Researcher: Which surface of this archaeal RelE/StbE replicon stabilization toxin does the nanobody cover? Here are the sequences, each numbered sequentially along its chain.

Target: MSYEVYMLPKAKKKLDKFPDSHRIKQKLEELENFPNVRNVVRISENIYRMRIGDYRALFKVYEETSVIVVVNVDVRGRIYKGL

Starting nanobody: QVQLQESGGGLVQAGGSLRLSCAASGTDLNRNLVGWYRQAPGKERELVASIFLIDLIEYADSVKGRFTISRDNAKNTVYLQMNSLKPEDTAVYYCAVQTLPGVGSDDDTEYWGQGTQVTVSS

Here is the predicted structure of the unmutated complex.
């Protein structure tokens, strides 16, 4: 069963402002196939990071409900601010 | 269609407690981002607390450690437990429900309750 992938409103607003937003969205949609996705590392219990070129995306995985929520997207080096 | 009813506001002495409730019909709060917001006279509406699923919870810095957001899925209701109340917590408190956008979708819908007054006297 595939995952439903959502974004926090703050993360979506930030993503929409990046010039590469279209390409980033295409990569984030691959998370529907989690855990069978490339460029993903586990950060902690249910938090993961995906590399998308010069960008990073942080997301949480909720296995019981098959939901992924992207909580932040930013350039490398800025992704953990506000955590 | 979607209706949100806040309750539990009132007048309370500083240091006291109140519990706000947001009961919903026409939507399932369990699968939506539910937030409590407040607006004091002459100020902008600000986020107080929000909850999505079981552990995506956020609090404003000014209420951390004093307020607790929770939900009861059987009652389709979200609560805000407000402890150690201060006069500066005086505001109209609103419940809001927002569908989270999908990655490729611009579809996000937002519903608001009518608000409940909280007044904290010194």

Modeller: It covers a patch of strands and neighbouring helices. The binder's CDR2 lies against the target's K60, Y62, V67 and V69, while CDR3 follows the strand from V5 to M7 and reaches helical K12, K25, L28 and E29. All structures and binding effects here are computed, not measured.

Researcher: True or false: R31T with V103E is predicted to favor binding over the starting design.

Modeller: False; it is predicted to disfavor it. In the binder, CDR1's R31 forms a salt bridge with target E4, and CDR3's V103 nestles among target V5, M7, K25, L28 and E29. The mutant has no reliable placement. Shortening the arginine or charging a largely greasy site could be responsible.

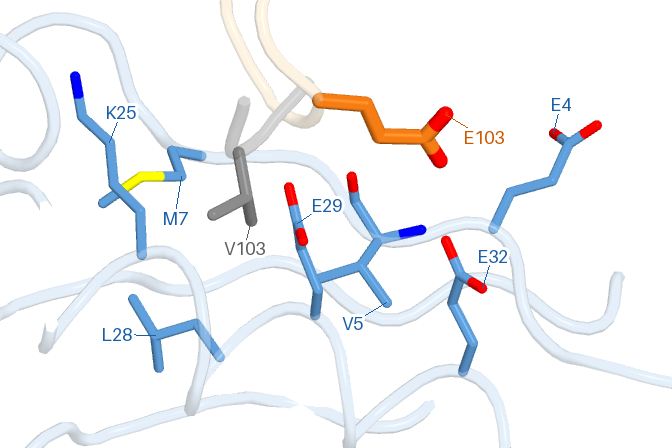
V103E overlaid on the earlier pose near target V5, M7 and L28, with the old side chain gray, the new orange and target residues blue. The close-ups each come from a single predicted structure, whose polar contacts are dashed; the text counts only contacts that most of the models share.

Researcher: Do F52W and E58D, in CDR2, improve or worsen predicted binding?

Modeller: They worsen it. Binder F52 rests on target V69, and E58 pairs with target K10. Tryptophan adds bulk and aspartate shortens the acid's reach, but the mutant's pose is too uncertain to say which matters.

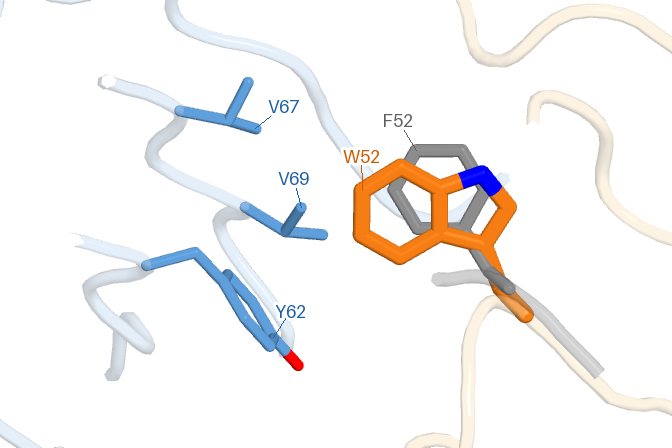
F52W beside target Y62, V67 and V69.

Researcher: Would G104T, in CDR3, outcompete the incumbent?

Modeller: Yes, it is predicted to, and becomes the incumbent. Glycine only grazes target E29. Threonine lies against target K25 and E29 and hydrogen-bonds to E29, while binder G102 gains a backbone hydrogen bond to target K12. A small polar side chain seems to fill unused space.

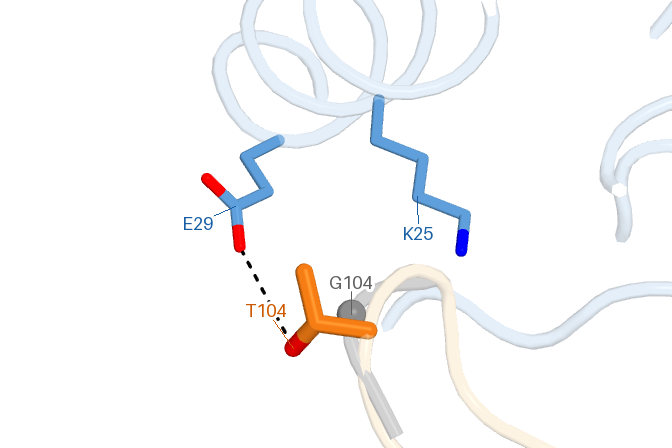
G104T with target K25 and E29.

Researcher: True or false: T104R plus D106L would favor binding in the model.

Modeller: False; the pair disfavors it. Arginine makes salt bridges with target E29 and E32, but leucine gives up D106's salt bridge to target K12. Binder G102 and S105 also lose their backbone bonds to K12. The new charge pairs apparently don't compensate.

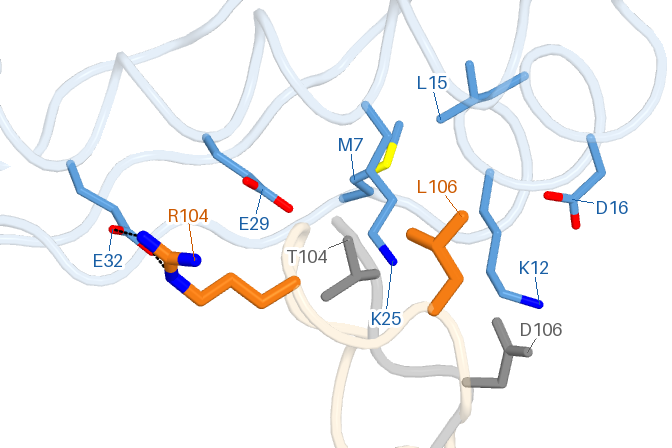
T104R and D106L near target K12, D16, E29 and E32.

Researcher: Is L53W with V103E expected to improve or worsen binding?

Modeller: To worsen it greatly. CDR2's L53 sits against target Y62 and V67, and V103 occupies its mostly nonpolar hollow. No dependable pose emerges. Glutamate again looks ill suited, though tryptophan's bulk may contribute.

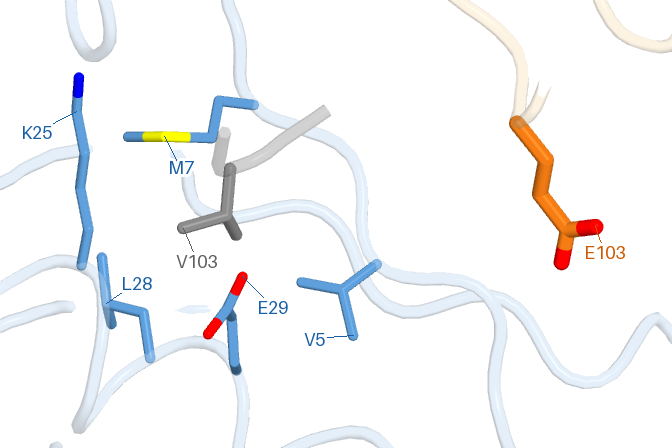
V103E overlaid on the earlier pose among target V5, M7, K25, L28 and E29.

Researcher: Would G102F beat the incumbent?

Modeller: No, it is predicted to lose heavily. Binder G102 bonds to target K12 through its backbone, and with phenylalanine the binding mode is unresolved. This part of CDR3 probably needs glycine's smallness or flexibility.

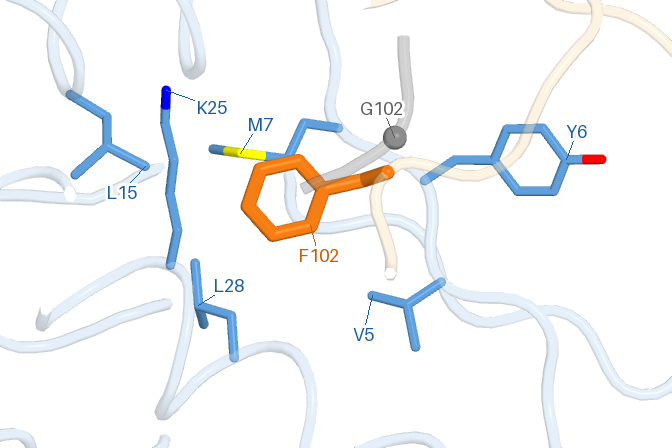
G102F near target V5, Y6, M7 and L15.

Researcher: True or false: F52L with D55V is computed to favor binding.

Modeller: False; it disfavors binding, and the placement is uncertain. Leucine replaces the binder's ring against target V69, and valine cannot make D55's side-chain hydrogen bond to target Y62. Either loss might matter.

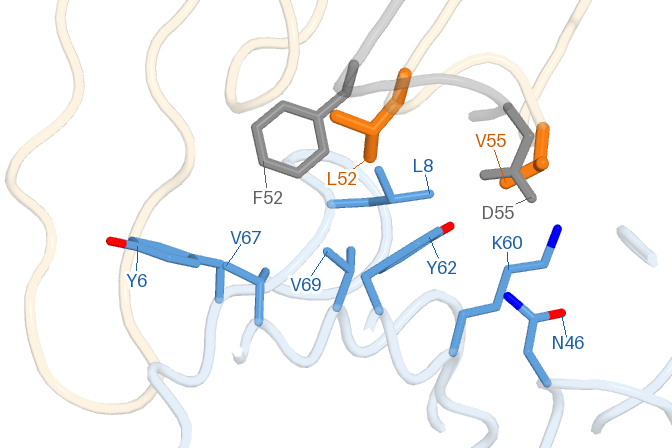
D55V and F52L near target K60, Y62 and V69.

Researcher: What about D55P with L100F: better or worse?

Modeller: Far worse, by prediction, with no trustworthy pose. Proline removes the group that bonds to target Y62 and constrains CDR2. Phenylalanine may crowd the spot where CDR3's L100 meets target Y6 and P9.

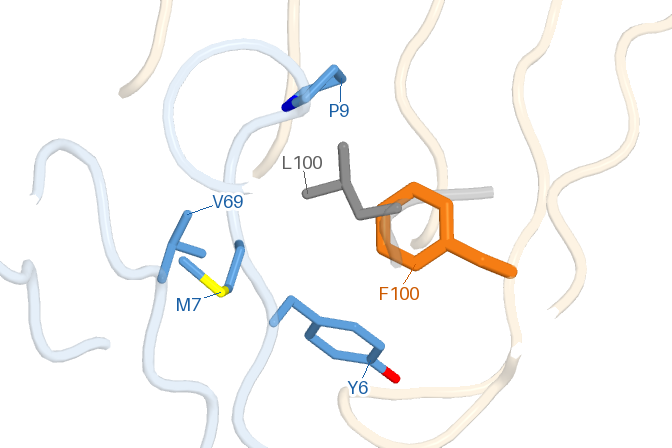
L100F overlaid on the earlier pose beside target Y6 and P9.

Researcher: Would L100I plus G102N outcompete the incumbent?

Modeller: No, it is expected to lose. Isoleucine branches near the backbone where leucine touches target Y6 and P9, and asparagine replaces the glycine bonded to target K12. The pose is unclear, but the result fits a preference for glycine there.

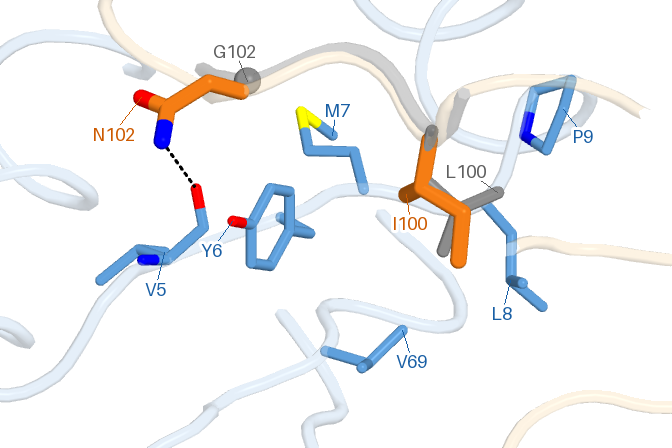
L100I and G102N near target Y6, M7 and P9.

Researcher: True or false: S105T favors predicted binding.

Modeller: False; binding looks about the same, so the incumbent stays. Both CDR3 residues bond to target K12 through the backbone, which may explain the tolerance. Binder R31 loses a hydrogen bond to target T65's backbone, at no evident cost.

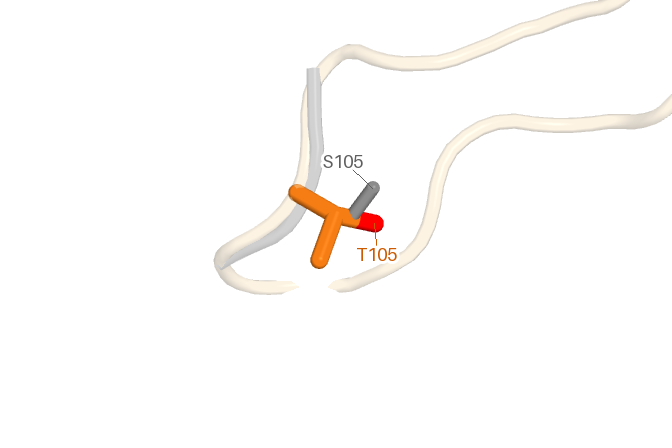
S105T, with no target residue close enough to draw.

Researcher: Do V103R and D106E improve or worsen binding?

Modeller: They worsen it sharply in the prediction, leaving no credible pose. Arginine brings a long, charged chain to the site beside target V5, M7 and L28. Glutamate keeps the binder's charge near target K12 but lengthens its reach. I suspect the arginine, though it isn't isolated.

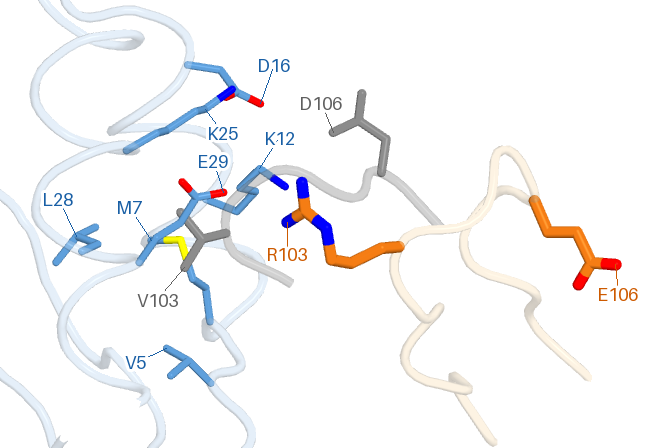
V103R and D106E overlaid on the earlier pose near target M7, K12, D16 and L28.

Researcher: Would L53M with L100P outcompete the incumbent?

Modeller: Yes, the model prefers it, and both swaps carry forward. Methionine keeps leucine's contacts with target Y62 and V67. Proline keeps target Y6, while neighbouring binder P101 takes over target P9. Binder F52 also reaches Y6, and E58 leans on target K10. Consecutive prolines may steady CDR3, or flexible methionine may fit better.

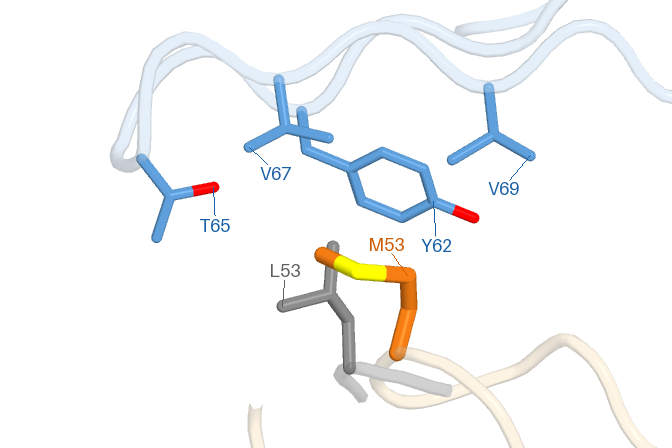
L53M beside target Y62, V67 and V69.

Researcher: True or false: T99N with S105Y should favor binding.

Modeller: True, as predicted, making this the incumbent. Neither residue at CDR3 position 99 touches the target consistently, and tyrosine keeps serine's backbone bond to target K12. Binder M53 gains target V69, but several contacts go, including binder R31's salt bridge to target E4. The contacts don't readily explain the gain.

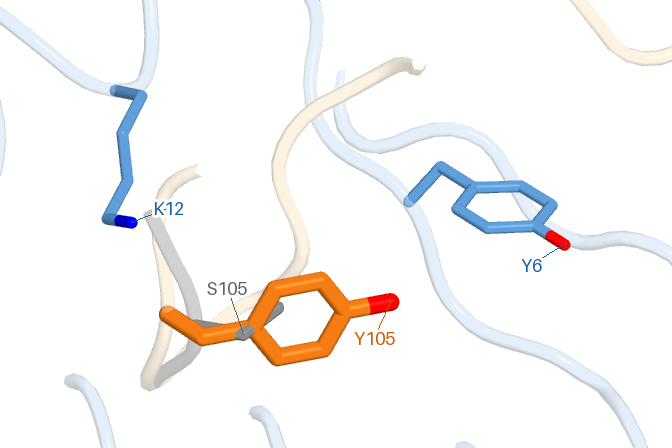
S105Y with target Y6 and K12.

Researcher: Does D106V alone improve or worsen things?

Modeller: It worsens predicted binding. The binder's aspartate pairs with target K12 but sits near the like charge of target D16. Valine removes both effects and scarcely reaches K12, and binder G102 loses its bond to that lysine. The salt bridge seems worth the repulsion.

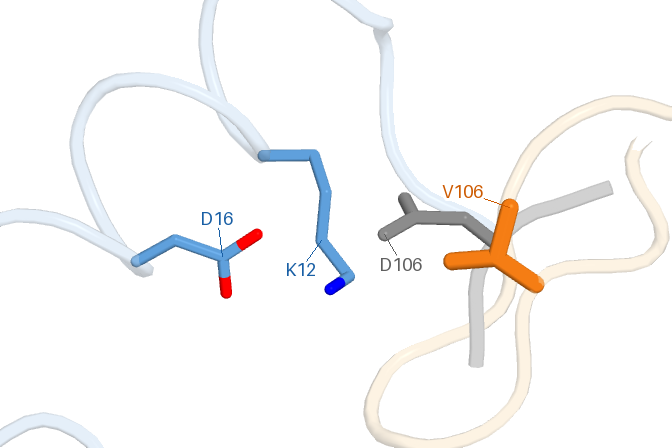
D106V with target K12 and D16.

Researcher: Would L56N with Y105S outcompete the incumbent?

Modeller: No, it is expected to lose. CDR2's L56 contacts target L8, K60, V69 and V71. Asparagine keeps L8 and hydrogen-bonds to target K60 and Y62, but abandons both valines. Serine retains the backbone bond to target K12. Lost hydrophobic contact is a plausible cause, though removing tyrosine may count too.

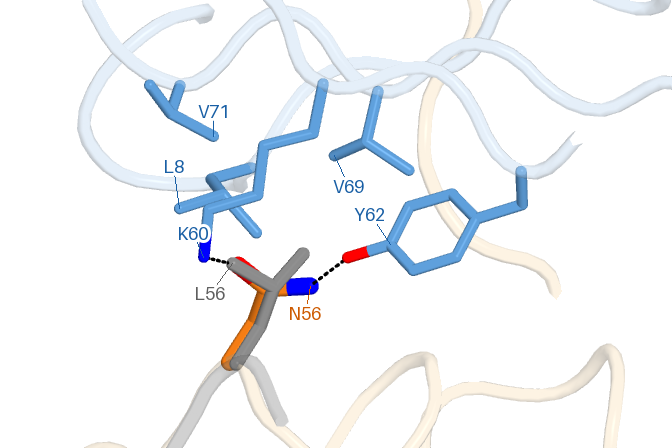
L56N among target L8, K60, Y62, V69 and V71.

Researcher: True or false: P100I with P101I favors binding in the model.

Modeller: False; it strongly disfavors it. The isoleucines preserve the prolines' contacts with target Y6, P9 and K12, and the backbone bond to target M7. Elsewhere, binder Y105 loses its bond to K12 and M53 loses target V69. Such modest changes hardly explain the drop, so the prolines may matter for loop shape.

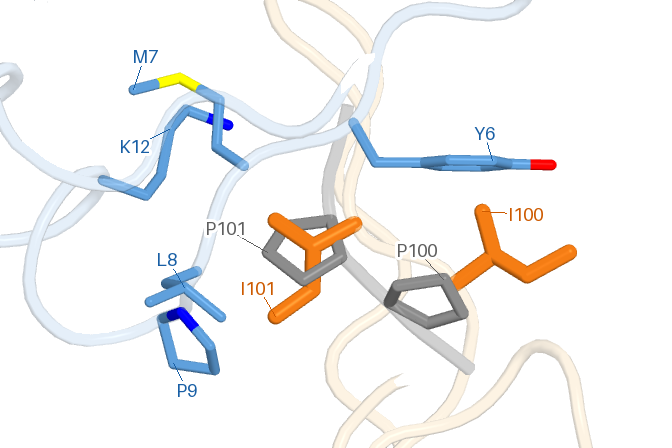
P100I and P101I along target Y6, M7, P9 and K12.

Researcher: Do E58K and D107S improve or worsen binding?

Modeller: They improve predicted binding, and both stay. Neither CDR2 position 58 nor CDR3 position 107 has a persistent target contact in the incumbent or the mutant. The binder becomes more positive, but its contacts offer no explanation.

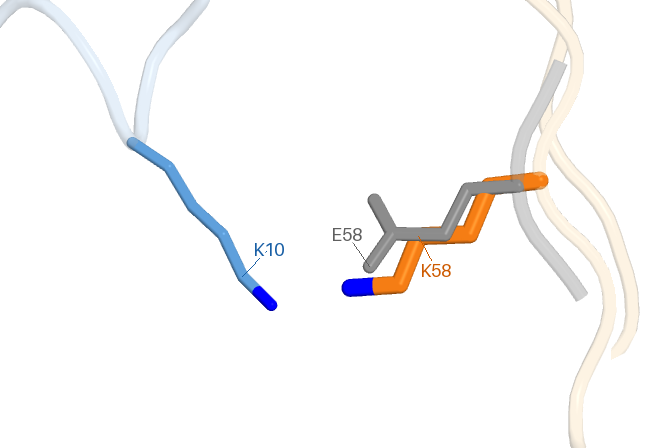
E58K with target K10.

Researcher: Which design is best overall?

Modeller: That one, carrying L53M, E58K, T99N, L100P, G104T, S105Y and D107S. It is predicted to bind far better than the start, with a confidently modelled interface.

Final nanobody: QVQLQESGGGLVQAGGSLRLSCAASGTDLNRNLVGWYRQAPGKERELVASIFMIDLIKYADSVKGRFTISRDNAKNTVYLQMNSLKPEDTAVYYCAVQNPPGVTYDSDTEYWGQGTQVTVSS

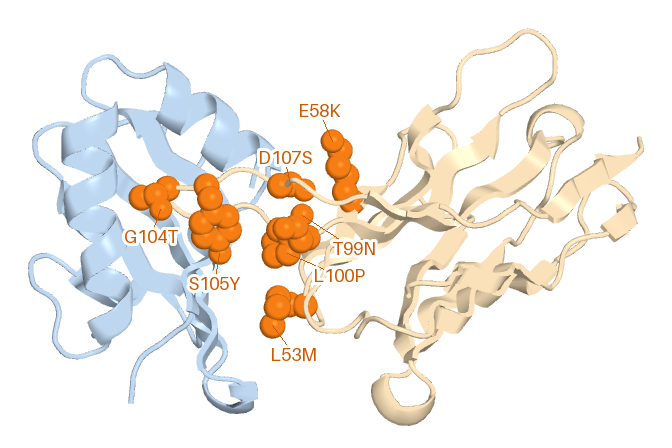
The final complex, with the target pale blue, the binder pale orange and side chains changed from the start as orange spheres.

Researcher: So what does this target want from a binder?

Modeller: In CDR2, the predictions favor hydrophobic F52, M53 and L56 over the target's Y6, Y62, V67, V69 and V71, with binder D55 engaging target K60 and Y62. In CDR3, they favor P100 and P101 along target Y6, M7 and P9, glycine at 102, and compact, nonpolar V103 beside target V5, M7 and L28. Binder T104 suits target E29, and D106 supplies the acid for target K12. Position 105 bonds through its backbone and accepts varied side chains.

The clearest things to avoid are bulk at binder position 102 and losing the acid at 106. Charge at 103, polarity at 56 and replacing the two prolines also look unfavorable, though that evidence comes only from paired swaps.